Q: The target is a bacterial toxin of the RelE/ParE family, from a type II toxin-antitoxin system, and the binder is a nanobody.

Target sequence: MEFIEFSHFAKNLSLLGDDDEYLDLQLHLMERPESGAVIPGSGGLRKLRWAGSGRGKRGGLRLIYYYVTAEGQILLLHLYAKNEMEDLDSQMTRQLKQLVTEHLV

Starting nanobody: EVQLVESGGGLVQPGGSLRLSCAASGRDISFYEMAWFRQAPGQEREFVAGINSADDTTLYADSVRGRFTNSRDNSKNTLYLQMNSLRAEDTAVYYCAADIALVRRSIATESNYRYWGQGTLVTVSS

Computed backbone of the complex, before any changes:
């Protein structure tokens, strides 16, 4: 399983608190790459609600990602706290969809 | 698709200053790594300065460090290169380049950039 970090995800990576929390997120996605709900109309973007691993952790996070099944890749697109945005707005969704399309070409 | 337009080039005396702009359209540049490259006549294109989208840090070629300042204004969707203490060897066509910002990519490698502007000529001559 390969993880590709996009800039918006990487900018917010500190929200996870530490490297062990990020490792736990990666292990979760390796085991359950389709656990995030598909965002309607997004071309296959998924939203995962991350409550934290239970260790010195920040709960209430949202991960936006795309699972490239044929290549065993996860595109880590965006990470944010739930109180910053209840839902991803349509403009951001369109931009992330376009970035995924551009990356896969 | 990203479209990039450079401006601000011109003729300047040694020791002078110029500010280059690279206006982007089609996409929000906060999603992209962006860089300046330059090519003098008969030379290979070389990296000048790049900006990492993840943390906005700038990498500079050794030949320009301390003289050039790379900056980005996301509200204007524009990348800037402030060039001070210009020398004759800075004479070149300067290109703006962009690609999707991914962690662990080399900012200085020209083949990593999909989108390129047309270039703007800087001539440093007395």

How does this design sit on the toxin?

A: All structures and outcomes here are computed, by comparing predicted complexes, rather than measured. Numbering is sequential along each chain, with no antibody scheme.

In the nanobody's CDR3, Ala101 and Val103 pair backbone to backbone with the toxin's Ser7 and Glu5, along an N-terminal strand and just beyond it. The binder's Ile100 and, from CDR1, Phe31 lie against a largely hydrophobic surface around target Leu99. Nearby, target Glu102 takes a salt bridge from the binder's Arg27 and hydrogen bonds from its Tyr32, Arg114 and Tyr115. This design is the initial parent, and any variant that outperforms the parent replaces it.

Q: What does R114E do in CDR3?

A: The binder's Arg114 donates a hydrogen bond to the backbone of target Glu102. Reversing its charge brings a large predicted loss, and the variant has no reliable placement on the toxin. Glutamate cannot donate that bond, and its negative charge probably sits badly beside the target's glutamate.

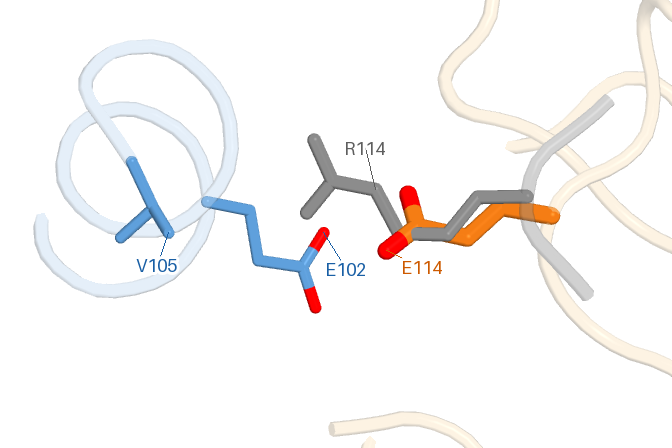
R114E beside target Glu102 and Val105, with the old side chain in gray, the new one in orange and target residues in blue. In every panel, a dashed line is a polar contact in that particular model; the text follows the consensus of the predictions, so the two can differ.

Q: What about I100H with L102F?

A: In CDR3, Ile100 rests against target Phe6, Leu99, Glu102 and His103, and Leu102 against target Ile4 and Phe6. The variant underperforms in silico by a wide margin. Its position is too uncertain to read contacts from. Histidine may be too polar for this patch, or phenylalanine too bulky, but the two effects cannot be separated.

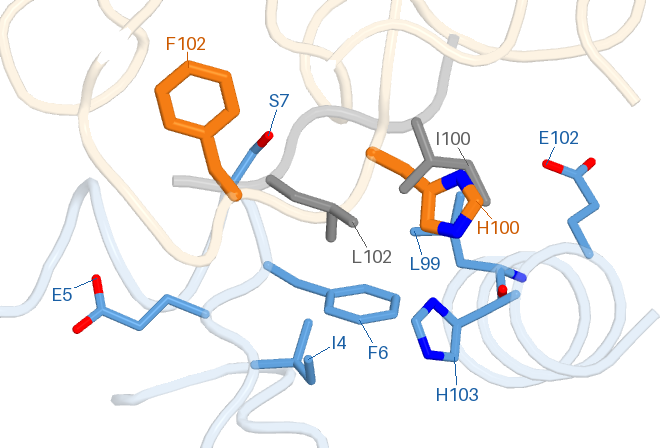
I100H and L102F among target residues including Ile4, Phe6, Leu99 and His103.

Q: And F31L together with Y115I?

A: The binder's Phe31 nestles among target His8, Met92, Gln95, Leu96 and Leu99, while Tyr115 in CDR3 lies against target Glu102 and hydrogen-bonds to it. The predicted loss is large, and no dependable complex emerges. Both aromatic rings are gone, along with the tyrosine hydroxyl, so packing and polar bonding may both suffer.

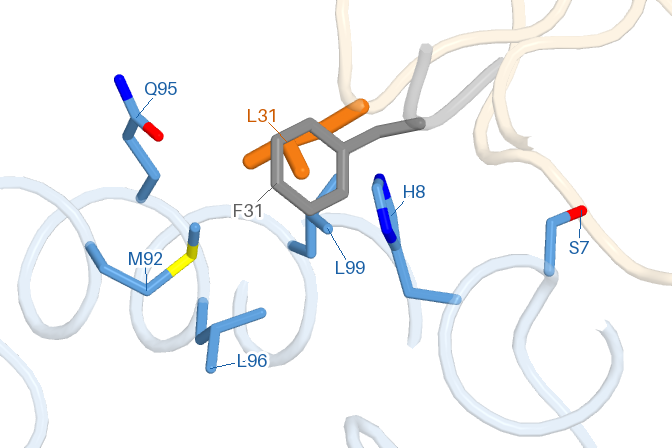
F31L with target His8, Met92, Gln95, Leu96 and Leu99.

Q: How does I100Y with A101S fare?

A: Ile100 covers the patch around target Phe6 and Leu99, and Ala101 shares a backbone hydrogen bond with target Ser7. This pair underperforms the parent in silico, with no well-defined docking. Serine could in principle keep a backbone bond, so crowding by either larger side chain is a plausible cause.

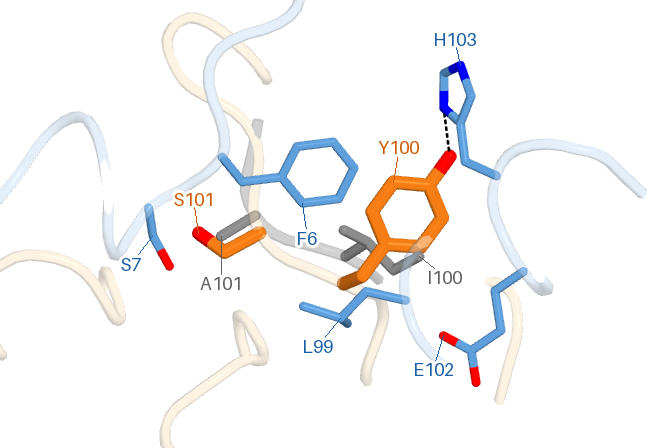
I100Y and A101S near target Phe6, Ser7, Leu99, Glu102 and His103.

Q: What happens with F31L alone?

A: Phe31 spans target His8 and the helix carrying Met92 and Leu99. Leucine gives a predicted loss and leaves the binder's placement unsure. Hydrophobicity alone seems insufficient, and the broad, flat ring probably fills this site better. The loss is smaller than with Y115I included, which suggests that Tyr115 contributes too.

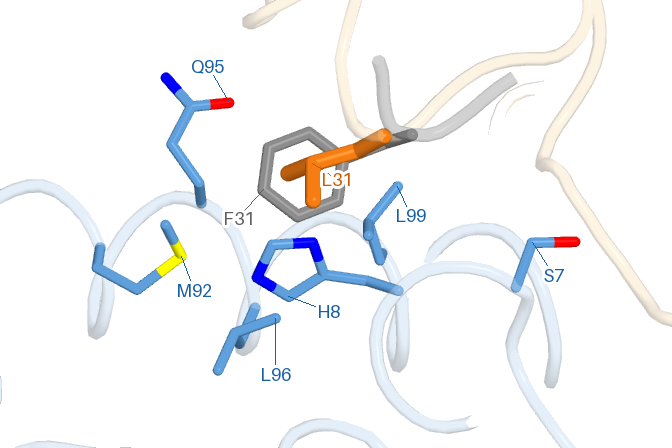
F31L facing target Ser7, His8, Met92, Gln95, Leu96 and Leu99.

Q: What do S30D and Y32R do in CDR1?

A: Ser30 only grazes target His8, whereas Tyr32 leans on target Leu99 and hydrogen-bonds to Glu102. Together the mutations cause a large predicted loss. No trustworthy contacts can be assigned, but two new charges beside a hydrophobic surface may be costly, and arginine is unlikely to pack as the ring does.

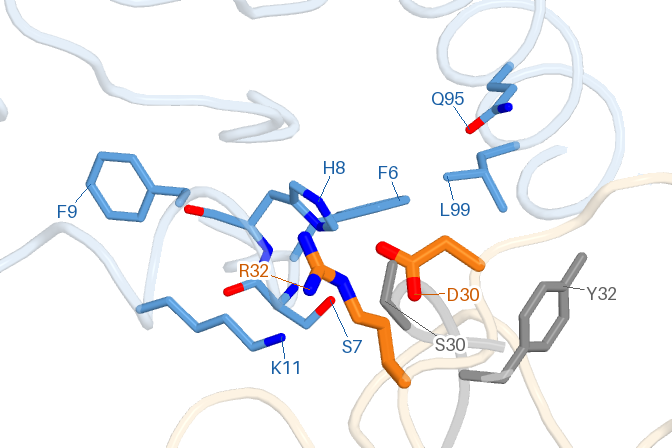
S30D and Y32R overlaid on the parent's pose, near target His8, Lys11, Gln95 and Leu99.

Q: And A101Q with R114N?

A: Both original residues bond to the target's backbone, Ala101 at Ser7 and Arg114 at Glu102. In silico the variant underperforms badly and finds no convincing position. Asparagine may be too short to replace arginine, and glutamine may crowd the backbone pairing. Either could account for the result.

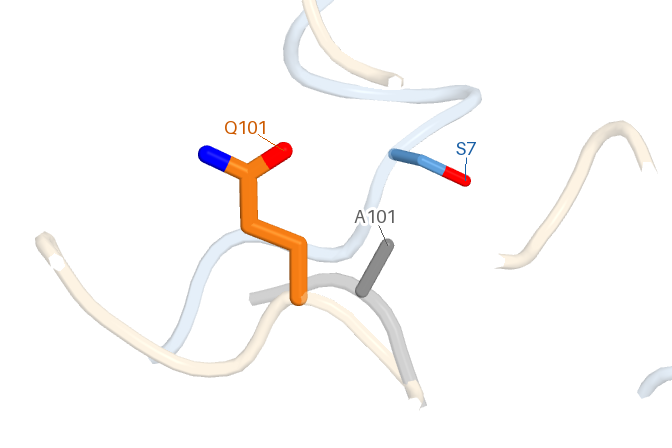
A101Q next to target Ser7.

Q: What comes of S53A and A54T in CDR2?

A: Ser53 hydrogen-bonds through its backbone to target Lys11, and Ala54 makes only glancing contact with target Ser7 and Lys11. The result is a predicted gain, and this variant becomes the parent. Ala53 keeps the backbone bond, which needs no serine hydroxyl, while Thr54 adds a hydrogen bond to target Ser7. That bond is a plausible source of the gain, though neither mutation is tested alone.

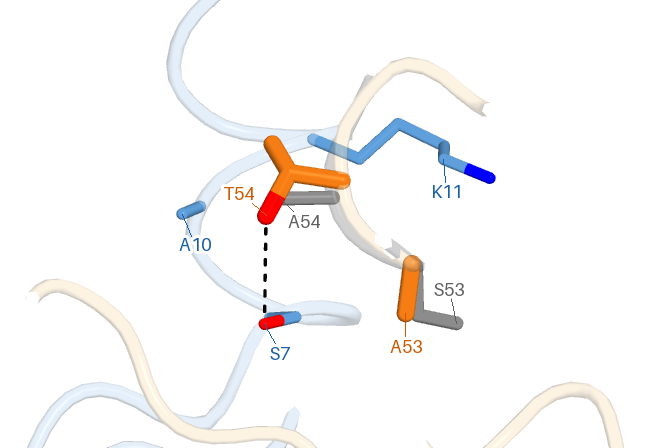
S53A and A54T beside target Ser7, Ala10 and Lys11.

Q: How about F31Y with R114Y?

A: Phe31 occupies the site lined by target Met92 and Leu99, and Arg114 reaches the backbone of target Glu102. A large predicted loss follows, with the arrangement of the complex unresolved. A hydroxyl at binder position 31 might be buried without a partner, while tyrosine at 114 lacks arginine's charge and flexibility.

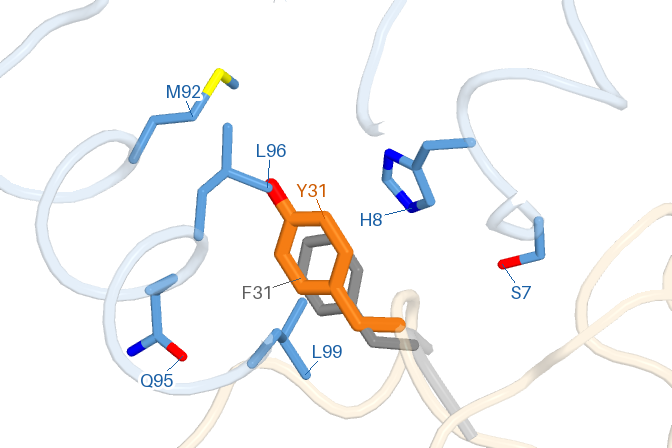
F31Y among target His8, Met92, Gln95, Leu96 and Leu99.

Q: What about Y32H with T54D?

A: Tyr32 contacts target Leu99 and Glu102, and Thr54 bonds to target Ser7. The variant underperforms in silico. His32 still hydrogen-bonds to target Glu102 and lies against it, but gives up Leu99. Asp54 loses the Ser7 bond and merely brushes target Lys11, whose bond to the binder's Ala53 also disappears.

Elsewhere, binder Asp28 gains a hydrogen bond to target Gln95, while binder Asp99 comes close to the similarly charged Glu102. The lost contacts and possible repulsion seem to outweigh the added bond.

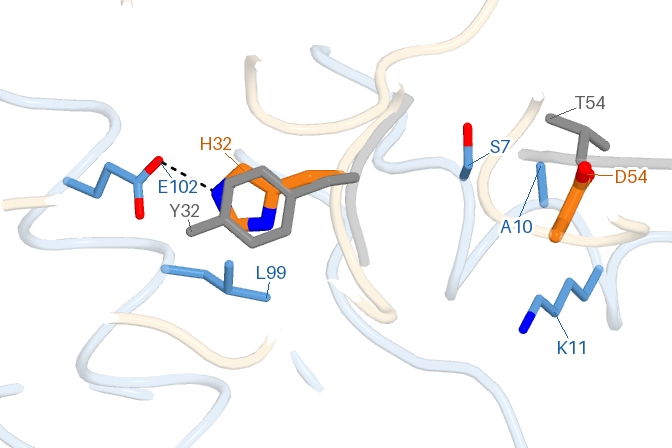
Y32H and T54D with target Ser7, Ala10, Lys11, Leu99 and Glu102.

Q: What does L102I do?

A: The binder's Leu102 touches both Ile4 and Phe6 of the toxin. Swapping it for its isomer gives a predicted loss. Ile102 retains the contact with Ile4 but not with Phe6. With size and hydrophobicity nearly unchanged, shape is the likely issue: branching closer to the backbone seems to keep the side chain from the target's ring.

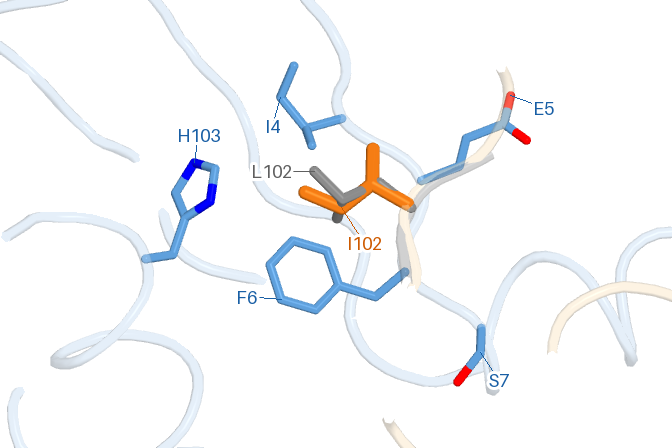
L102I near target Ile4, Glu5, Phe6, Ser7 and His103.

Q: And A101G?

A: In this parent, the backbone of Ala101 hydrogen-bonds to both the backbone and the side chain of target Ser7. Glycine outperforms it in silico and is carried forward. Gly101 keeps those bonds, and the backbone of binder Leu102 now bonds to Ser7 as well. In exchange, Leu102 leaves target Ile4, and Ala53 loses its bond to target Lys11. Removing the methyl group probably lets the loop settle more snugly around Ser7.

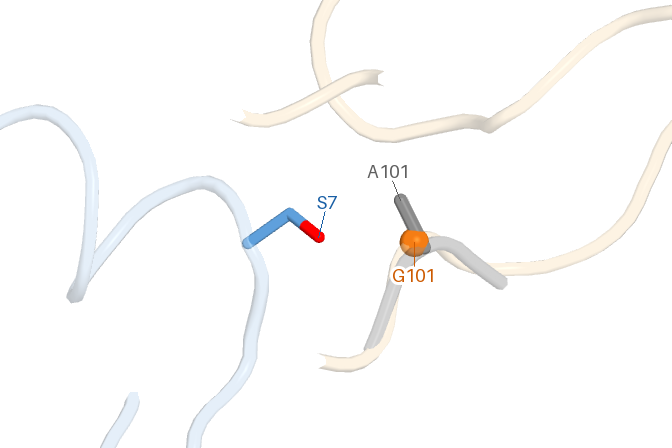
A101G beside target Ser7.

Q: What happens with A53G and R104G?

A: Ala53 now only skims target Ser7 and Lys11, and Arg104 in CDR3 has no lasting contact with the toxin. The pair yields a predicted gain and becomes the parent. Gly53 is just as marginal and Gly104 just as detached, so the contacts do not explain the result. Extra backbone freedom in either loop is one possibility.

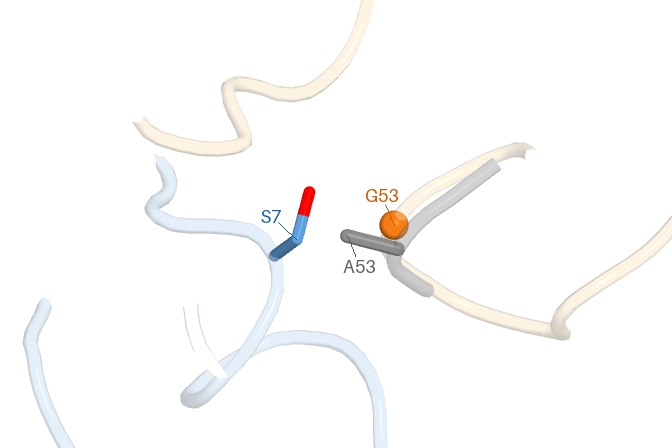
A53G near target Ser7.

Q: How does Y32K with V103W fare?

A: Tyr32 engages target Leu99 and Glu102, while Val103 rests on target Glu5 and pairs with its backbone. This variant underperforms heavily in silico and cannot be placed with confidence. Lysine lacks the ring that covers Leu99, and tryptophan may be too large beside the strand, though their shares of the loss are unknown.

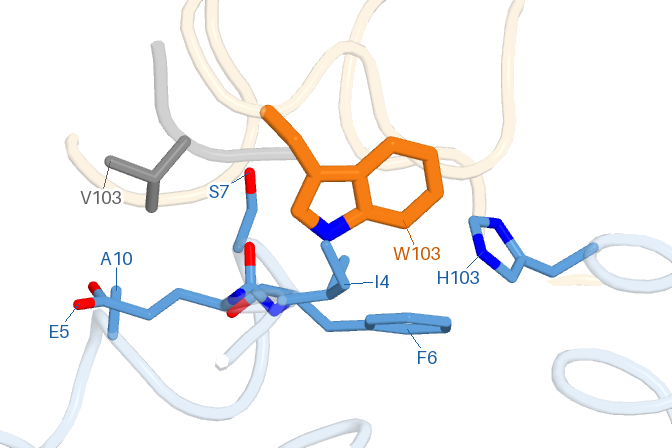
V103W superimposed on the parent's pose, with target residues including Ile4, Glu5 and Phe6.

Q: And I100L with R114Y?

A: Ile100 sits between target Phe6 and the helix bearing Leu99 and His103, and Arg114 bonds to that helix's backbone at Glu102. The predicted loss is large, with no settled binding geometry. Leucine may fit the patch differently, but R114Y also appears in an earlier large loss, so I100L cannot be judged by itself.

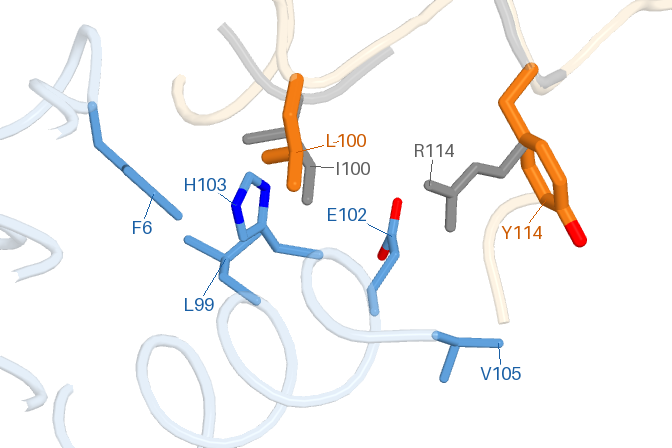
I100L and R114Y laid over the parent's pose, near target Phe6, Leu99, Glu102, His103 and Val105.

Q: What does G101Q do?

A: Gly101 holds target Ser7 through backbone hydrogen bonds. Glutamine produces a large predicted loss. Gln101 presses against Ser7, but those bonds vanish, as does the one from binder Leu102. New packing appears between binder Phe31 and target Leu96, binder Thr54 and target Lys11, and binder Leu102 and target Ile4, without making up the difference. The longer side chain probably pushes the loop's backbone away from Ser7, which fits glycine's advantage over alanine.

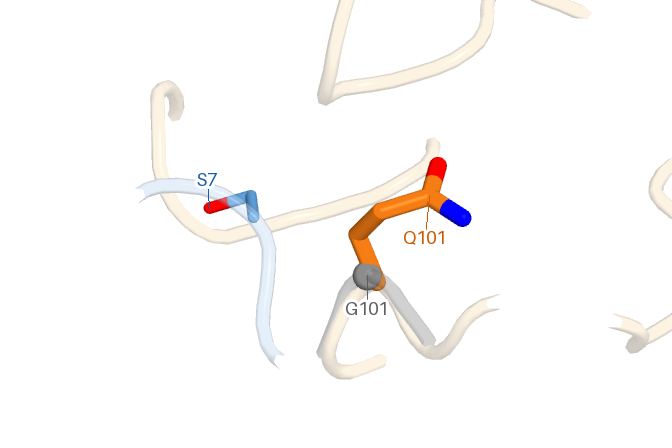
G101Q alongside target Ser7.

Q: What about F31Y with R114W?

A: In this parent Phe31 contacts target His8, Met92, Gln95 and Leu99, and Arg114 still bonds to the backbone of target Glu102. The variant underperforms greatly in silico, leaving no interface reliable enough to inspect. The added hydroxyl may suit its site poorly, and a rigid, neutral indole is an unlikely substitute for arginine. Since F31Y always accompanies a mutation of Arg114, its own cost remains uncertain.

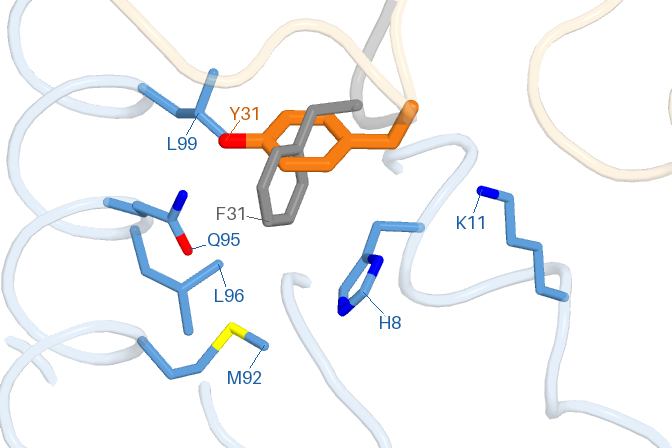
F31Y placed on the parent's pose, among target His8, Lys11, Met92, Gln95, Leu96 and Leu99.

Q: Which design comes out best overall?

A: The one carrying S53G, A54T, A101G and R104G, which far outperforms the starting nanobody in silico.

Final nanobody: EVQLVESGGGLVQPGGSLRLSCAASGRDISFYEMAWFRQAPGQEREFVAGINGTDDTTLYADSVRGRFTNSRDNSKNTLYLQMNSLRAEDTAVYYCAADIGLVGRSIATESNYRYWGQGTLVTVSS

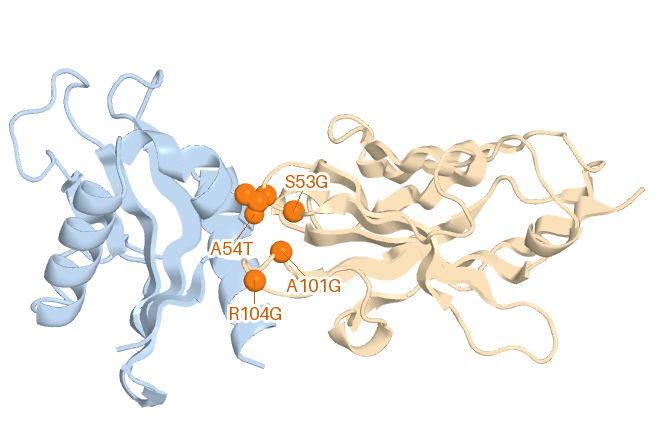
The whole final complex, with the target in pale blue, the binder in pale orange and side chains that differ from the start as orange spheres.

Q: What does this target want from a binder?

A: The predictions favor a CDR3 backbone that hydrogen-bonds closely to target Glu5 and Ser7, with glycine at binder position 101 and leucine at 102 to reach target Phe6. They also favor phenylalanine at binder position 31 against the helices, and arginine at 114 bonding to the backbone of target Glu102.

The binder's Ile100 and Val103 supply compact hydrophobic packing, and its Tyr32 and Tyr115 offer rings and hydroxyls around target Glu102, although the evidence for these comes from paired mutations. The same caution applies to Thr54, which bonds to target Ser7, and to the glycines at 53 and 104. The salt bridge from binder Arg27 persists but is untested.

The predictions argue against a long side chain at binder position 101, a negative charge at 114, leucine at 31 and isoleucine at 102. Even a conservative swap can be costly here, and extra packing appears to be a poor trade for the backbone hydrogen bonds to target Ser7.